The binder in this walkthrough covers a patch made mostly of loops on an EfeO-type cupredoxin-like domain-containing protein from Burkholderiales. Methionines and a phenylalanine give the patch an oily character, with acidic and other polar side chains alongside. The binder is a 78-residue helical miniprotein that meets it with its second and third helices.

The target, possibly one domain of a longer protein: MAAVLALGLYVSQAVAQESPVVSIKEFMFVPMSTTIKAGSTVTWKNLDDEAHSIIAEGGLFRSDALDQNGTFSFRFDKPGVYKVVCGLHPNMKETITVE

The starting binder: QFSFEELLNAMSPQDKRTFFKLAKFATKLTNEFINLVEENGGASEDELKDFMEKFESLQSQLIGLLEKAEEAIKKAQQ

Co-folded model of the target and the binder:
């Protein structure tokens, strides 16, 4: 019984580290609001034929322009609320909440 | 204060293309939502929220381009 409980706790901790994908489609981040745990990596994928970029407000990160099917990833280590925008289309935005 | 035509003519060629793409995507989004409501006899709270968030995003981008064009006209008049 103790070994089964220890394995269950280990698996739960391993699953807690998320790797969500945010799509960029039709000039929108999909989803526009994402909540993750600290230590998680977010990957953005541009599905539009228009170029987009990924910029954190406050300068935490900035991608190059992503062509169609281009990706960018960033690991969020600190809890907080991060506004992310497209540098080419500044009113195109999303929120990443890190707990 | 400026007409829609004046604002469009003040946009860069790239901004004008983006404006019309955004308008087309907003139309497509709206038609998809209408079809969903017709097919299902309504929309769930989540479906309505999803539509409203996407529409607001496209609308904010359209308005942002119009505001940018307005500022460009005002600067040219100084």
């Amino acid at each position: 019984m103790a070994a089964v409980l220890a394995l269950g706790l280990y698996v739960s901790q391993a699953v807690a580290q998320e790797s969500p994908v945010v799509s960029i489609k039709e000039f929108m981040f999909v989803p526009m609001s994402t909540t993750i745990k600290a230590g998680s990596t977010v990957t953005w994928k541009n599905l539009d034929d228009e170029a987009h970029s990924i910029i954190a407000e406050g300068g935490l990160f900035r991608s190059d322009a992503l062509d169609q099917n281009g990706t960018f990833s960033f690991r969020f280590d600190k809890p907080g609320v991060y506004k992310v925008v497209c540098g080419l289309h500044p009113n195109m935005k999303e929120t990443i909440t890190v707990e | 204060q400026f007409s829609f035509e004046e604002l469009l003519n003040a946009m860069s060629p790239q901004d004008k293309r983006t404006f019309f793409k955004l308008a087309k995507f907003a139309t497509k989004l709206t038609n998809e939502f209408i079809n969903l409501v017709e097919e299902n006899g309504g929309a769930s709270e989540d479906e309505l929220k999803d539509f409203m968030e996407k529409f607001e995003s496209l609308q904010s981008q359209l308005i942002g381009l119009l505001e940018k064009a307005e500022e460009a006209i005002k600067k040219a008049q100084q």

All structures here are predictions, and the binding outcomes are computed from them rather than measured. Each mutant is built on, and compared with, the best design so far, called the reference. Replacements always refer to the binder.

## K28N/Q61Y

Which way does predicted affinity move with K28N/Q61Y? Binder K28, on helix 2, forms a salt bridge with target E26. Q61, on helix 3, hydrogen bonds to the backbone of target F27 and rests against N91 and M92.

Sharply downward, and the mutant finds no reliable docked position. Asparagine lacks the charge for the salt bridge, and tyrosine may be too bulky to reproduce glutamine's hydrogen bond. Either could be responsible.

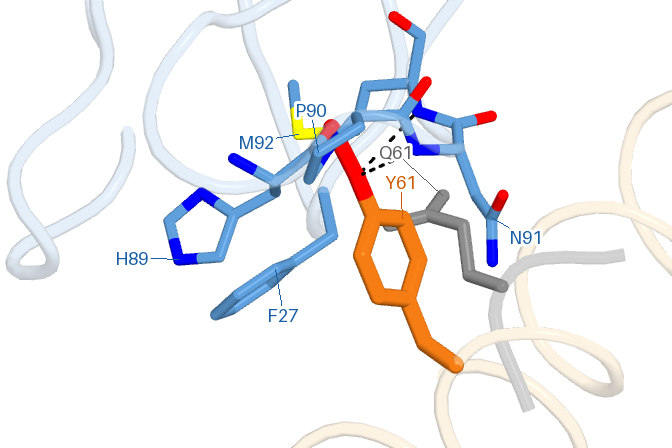
Q61Y near target F27, N91 and M92, with the old side chain in gray, the new one in orange and target residues in blue. These views use one predicted model apiece and draw its polar contacts as dashes; the discussion ignores those that don't recur across predictions.

## K21L/L22D/E53Q

Does K21L/L22D/E53Q still hold onto the target as well as before? On helix 2, K21 forms salt bridges with target D49 and E50, and L22 lies against target F27. E53, on helix 3, only grazes target M32.

No, its predicted hold is far weaker, with no dependable placement. Removing a positive charge beside two acids and putting a negative one beside an aromatic ring both look costly.

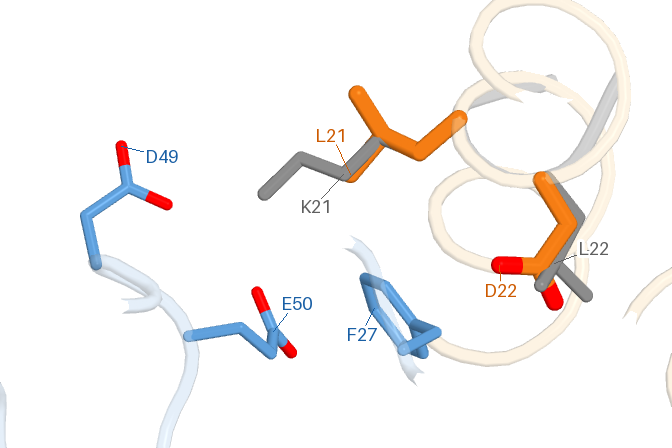
K21L and L22D laid onto the reference's pose, with target F27, D49 and E50.

## K21I/S57F

Would K21I/S57F disrupt binding? K21 pairs with the target's D49 and E50, while little S57 on helix 3 sits against target M32.

Yes, predicted binding is badly disrupted, and the complex becomes uncertain. Phenylalanine normally suits a methionine neighbor, but it may not fit here, and isoleucine cannot replace lysine's charge.

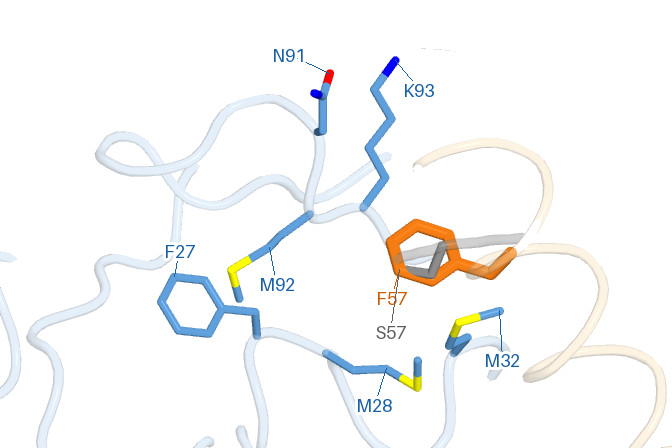
S57F with target M28, M32, N91 and M92 among the surrounding residues.

## K21A/K28R/E53M

Were the binder to carry K21A/K28R/E53M, how would it fare? Its two lysines pair with target acids, K21 with D49 and E50 and K28 with E26, while E53 brushes target M32.

Likely worse than the reference. R28 keeps the bridge to E26 and M53 settles against M32, but A21 merely skims target F27. The extra nonpolar contact apparently cannot make up for the lost salt bridges.

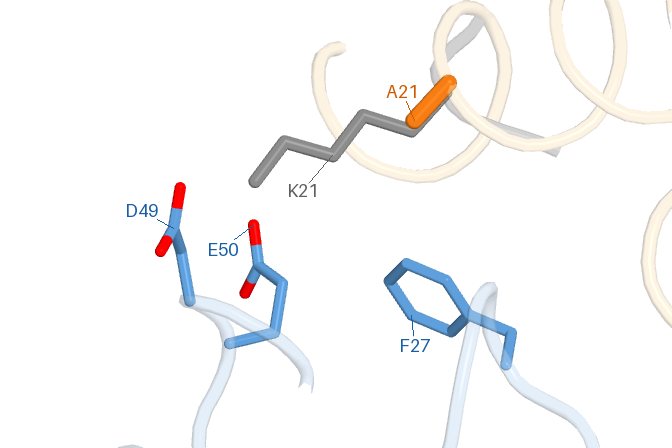
K21A beside target F27, D49 and E50.

## K21V/K28R/K54Q

Where does predicted affinity go with K21V/K28R/K54Q? K21 and K28 supply the same salt bridges, and K54 on helix 3 lies across target M28 and M32.

Steeply down. V21 touches target F27, R28 still pairs with E26, and Q54 keeps both methionines. Binder S60 even gains a backbone hydrogen bond with target N91. The clearest loss is again the charge pairing at position 21, though the other replacements may contribute.

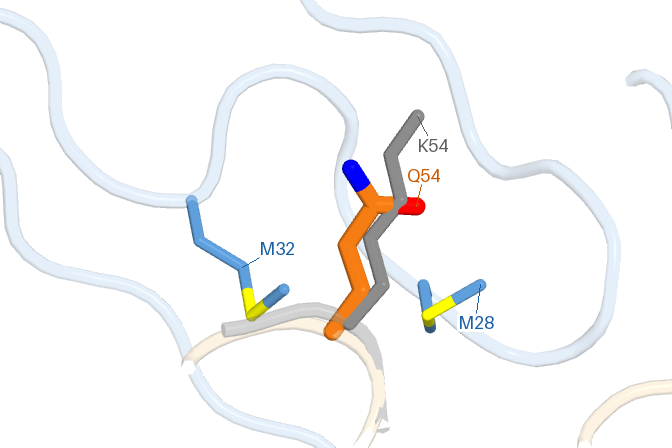
K54Q next to target M28 and M32.

## Q1D/K16R

Does Q1D/K16R hold on as well as the reference? Neither Q1, at the binder's tip, nor K16, on helix 2, has steady contact with the target.

Yes, about as well, according to the prediction. The new side chains also stay off the target, which probably explains the indifference. The starting design remains the reference.

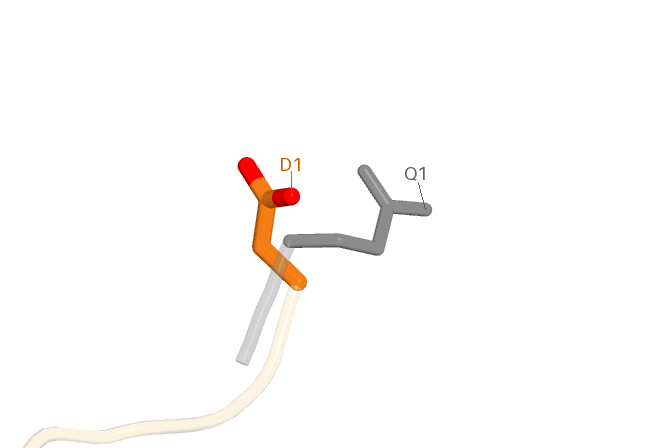
Q1D, with no target residue close enough to draw.

## S57L/Q61N

Would S57L/Q61N upset binding? These residues sit one turn apart on helix 3, S57 against target M32 and Q61 at the F27 backbone, N91 and M92.

Yes, severely in the prediction, which yields no trustworthy arrangement of the pair. Asparagine keeps glutamine's amide but is one carbon shorter, so it may fall short of the backbone. Leucine could also crowd the space that serine occupied.

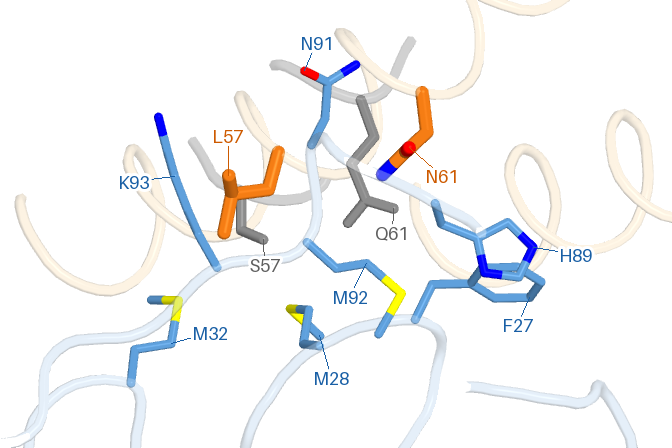
Q61N and S57L with target F27, M28, M32, N91 and M92.

## F25W/E53R

How would a binder carrying F25W/E53R fare? F25, on helix 2, leans on target E26 and F27, and E53 is at the fringe of target M32.

Likely far worse than the reference, with no convincing bound structure. Tryptophan's larger ring may not fit against the target loop, although the charge reversal at position 53 cannot be ruled out.

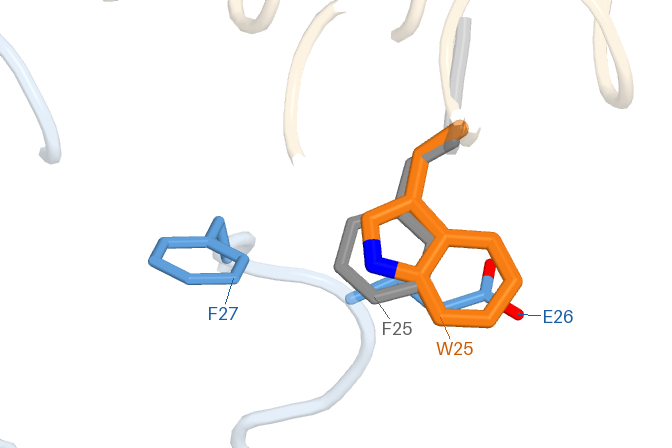
F25W beside target E26 and F27.

## E53D/K54L/G64I

In which direction does E53D/K54L/G64I push predicted affinity? Along helix 3, E53 grazes target M32, K54 covers M28 and M32, and G64 just reaches target N91.

Far downward, and the binder's position is left unresolved. Branched leucine may follow the methionines less well than lysine's flexible chain, and isoleucine adds bulk where glycine left room.

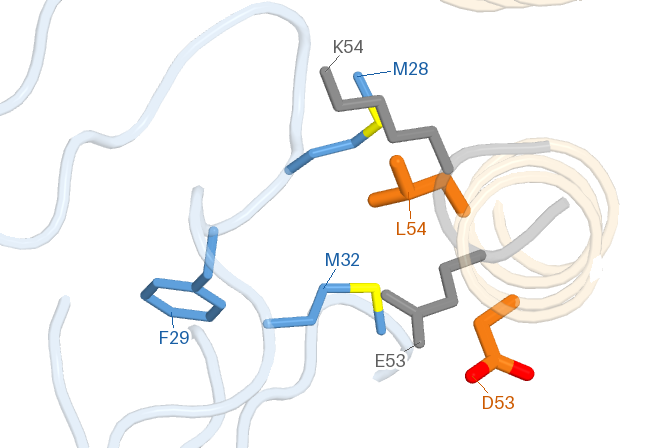
K54L and E53D near target M28, F29 and M32.

## K24F/T27V

Does K24F/T27V keep its grip on the target? Binder K24 and T27 both lie on helix 2, without lasting target contacts.

Yes, and the predicted grip improves. Neither F24 nor V27 touches the target steadily, so their contacts do not explain the gain. The more hydrophobic pair might stabilize the helix that presents the binding residues. Both replacements are carried forward in the new reference.

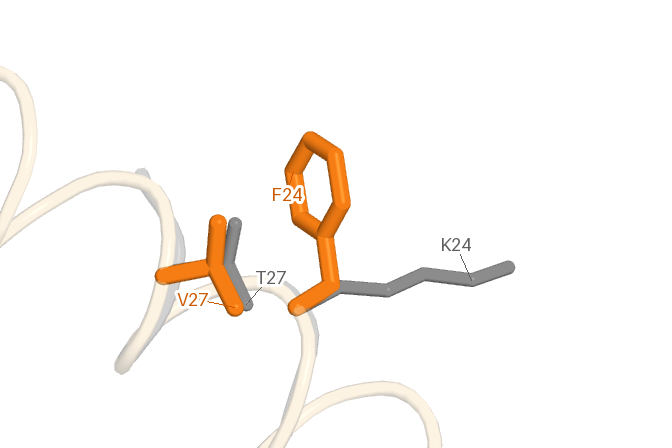
K24F and T27V, with no target residue near enough to show.

## T30I/L62M

Would T30I/L62M interfere with binding? T30 on helix 2 and L62 on helix 3 make no regular contact with the target.

No, predicted binding looks undisturbed. I30 and M62 also stay clear of the interface, so added hydrophobicity away from the target is evidently no general recipe. Neither is kept.

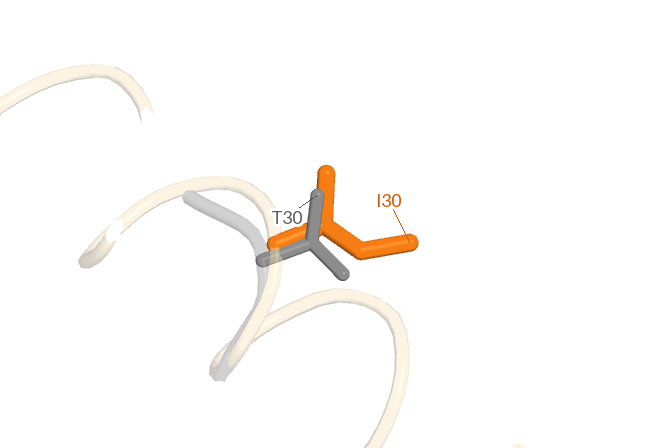
T30I, too far from the target for any of its residues to appear.

## T18I/Q61R

With T18I/Q61R, how would the binder compare with the reference? T18, on helix 2, touches the target's F27, while Q61 hydrogen bonds to that residue's backbone and contacts N91 and M92.

It would likely do far worse, and no credible docking emerges. Arginine can donate hydrogen bonds, but its length and charge may be a poor match for glutamine's site. The larger isoleucine could share the blame.

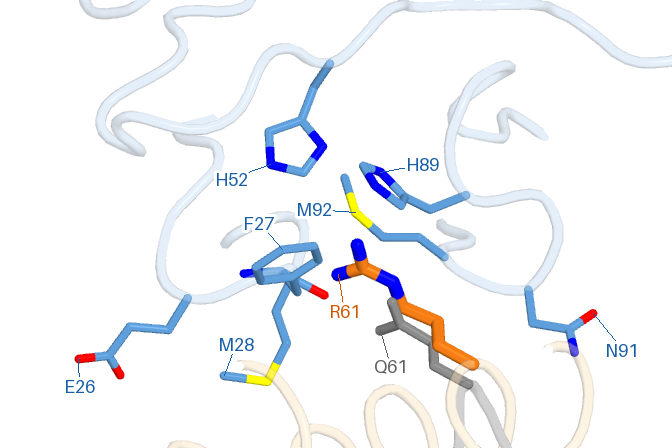
Q61R laid onto the reference's pose, with target F27, N91 and M92 among its neighbors.

## E53D/S57D/S60K

Which way does predicted affinity shift with E53D/S57D/S60K? E53 brushes target M32 and S57 rests on it. In the current reference, S60 makes a backbone hydrogen bond with target N91.

Downward. D53 and D57 keep similar contacts with M32, but K60 loses the hydrogen bond and only skims N91. That loss, or a carboxylate pressed against methionine, plausibly accounts for the decline.

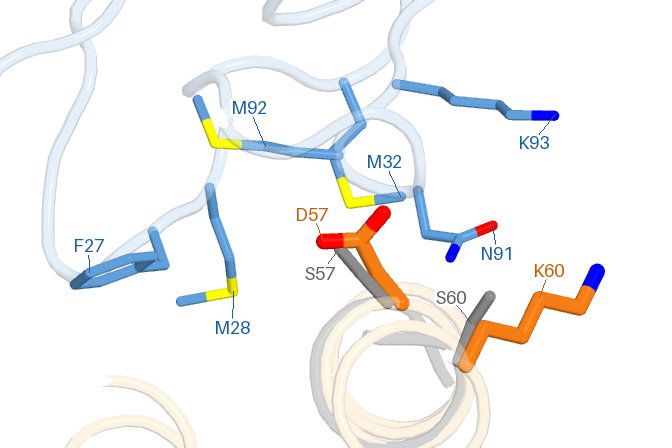
S57D and S60K with target M28, M32, N91 and M92.

## L7K/T18V/T30I

Does L7K/T18V/T30I hold the target as well as before? L7, on helix 1, and T30 lie outside the interface, while T18 touches target F27.

Yes, the predicted hold is about the same. K7 and I30 remain out of contact, and V18 still meets F27. Valine is shaped like threonine, suggesting that the hydroxyl is dispensable here. The reference is unchanged.

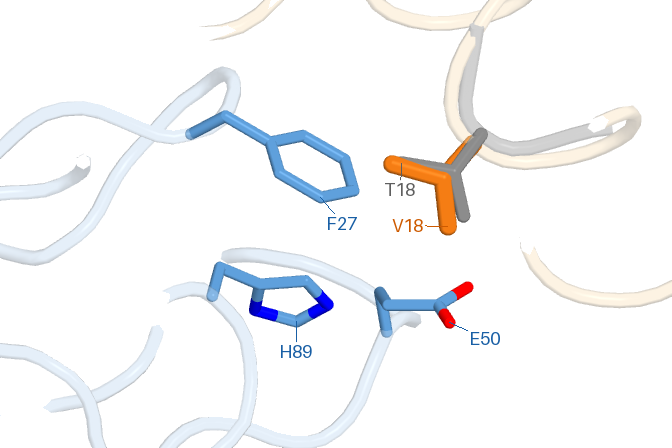
T18V near target F27, E50 and H89.

## K21Q/K54W

Would K21Q/K54W disrupt the interaction? In this reference, K21 touches target F27 as well as pairing with D49 and E50, and K54 spans target M28 and M32.

Yes, predicted binding suffers greatly, leaving the binding mode in doubt. Glutamine is polar but cannot form salt bridges, and rigid tryptophan may be too large to lie where lysine did.

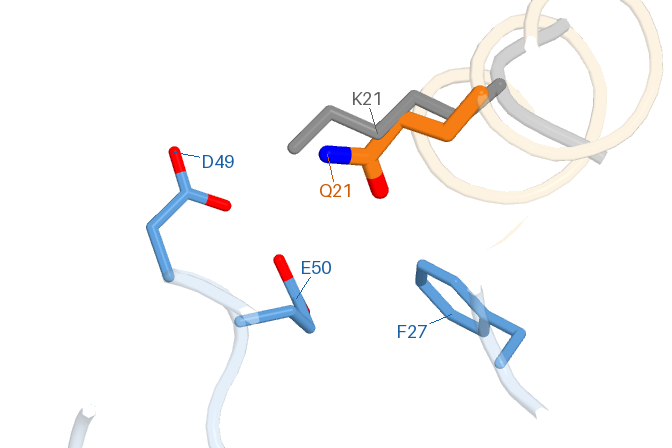
K21Q beside target F27, D49 and E50.

## L7K/F25L/Q59L

Were the binder given L7K/F25L/Q59L, how would it fare? F25 lies against target E26 and F27, whereas L7 and helix 3's Q59 have no steady target partner.

Likely better than the reference. L25 keeps both contacts, and K7 and L59 stay off the target. Elsewhere, binder S57 now reaches target M28 and binder L65 meets target P90. The smaller leucine may let the helices settle closer, though its effect is not isolated. All three replacements join the reference.

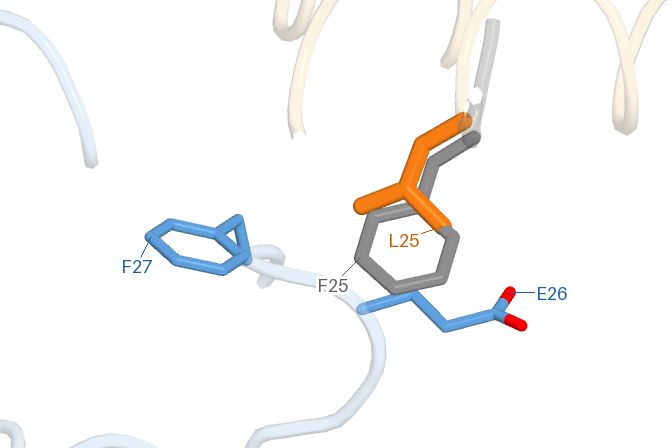
F25L against target E26 and F27.

## K21A/L25M

What does K21A/L25M do to predicted affinity? K21 now forms its salt bridge with target E50, and L25 contacts target E26 and F27.

It drops steeply. A21 touches F27 but has no charge to offer, M25 retains only E26, and binder E53 loses its contact with target M32. Giving up the salt bridge and loosening position 25's fit probably both matter.

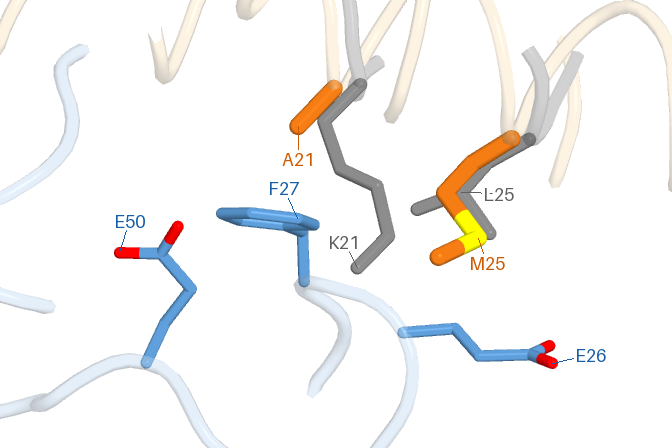
L25M and K21A with target E26, F27 and E50.

## L22A/Q61M

Does L22A/Q61M still hold on as well? L22 sits against the target's F27, and Q61 bonds to its backbone while lying beside N91 and M92.

No, it is predicted to hold far less well, and cannot be placed with confidence. Alanine offers the ring much less surface. Methionine is roughly glutamine's size but lacks the amide for that hydrogen bond.

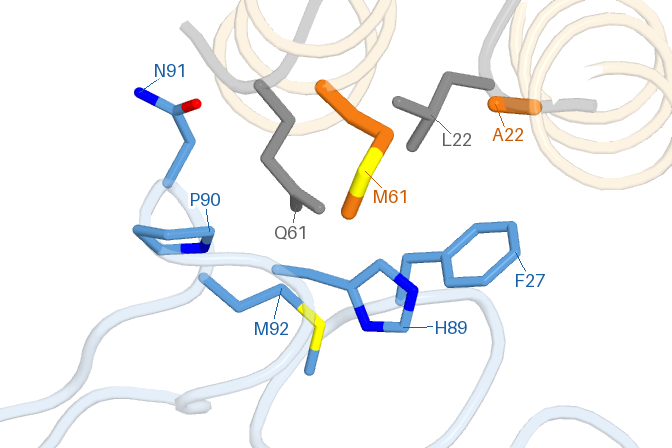
Q61M and L22A near target F27, P90, N91 and M92.

## What this target wants

The best design carries L7K/K24F/F25L/T27V/Q59L. It is predicted to bind far better than the start, with a confidently modelled interface, although only L25 among the new residues contacts the target.

Its sequence: QFSFEEKLNAMSPQDKRTFFKLAFLAVKLTNEFINLVEENGGASEDELKDFMEKFESLLSQLIGLLEKAEEAIKKAQQ

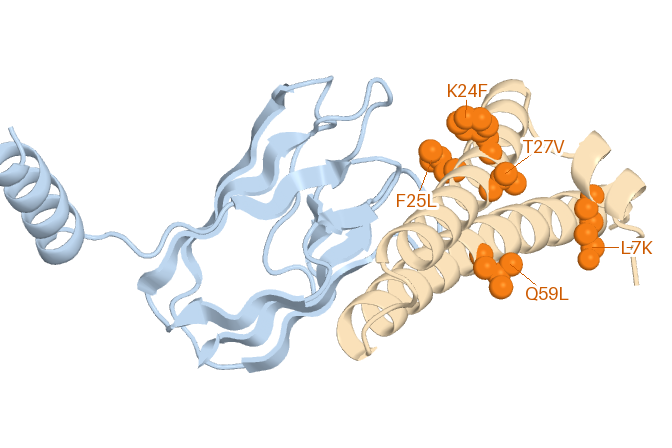
The final complex, with the target in pale blue, the binder in pale orange and side chains that differ from the start as orange spheres.

On helix 2, the predictions favor modest, largely nonpolar side chains around target F27: threonine or valine at binder position 18, and leucine at 22 and 25. Positive charges flank them, with K21 pairing with target E50 and K28 with target E26. Arginine also makes the latter bridge, though only in mutants that fared worse overall.

On helix 3, they favor flexible K54 and small S57 over target M28 and M32, supported by L58 on M28 and E53 on M32. S60 hydrogen bonds with target N91, and L65 rests on target P90. Q61 links the target's loops, bonding to the F27 backbone while touching N91 and M92.

Every mutant that replaces K21 or Q61 has weaker predicted binding. Since those replacements always come with others, the evidence lies in their consistency. The predictions likewise argue against shrinking or charging position 22, putting tryptophan at 25 or 54, and adding bulk or charge at 57. They favor a binder that keeps its salt bridges and hydrogen bonds and meets the oily patch with side chains small enough to sit close.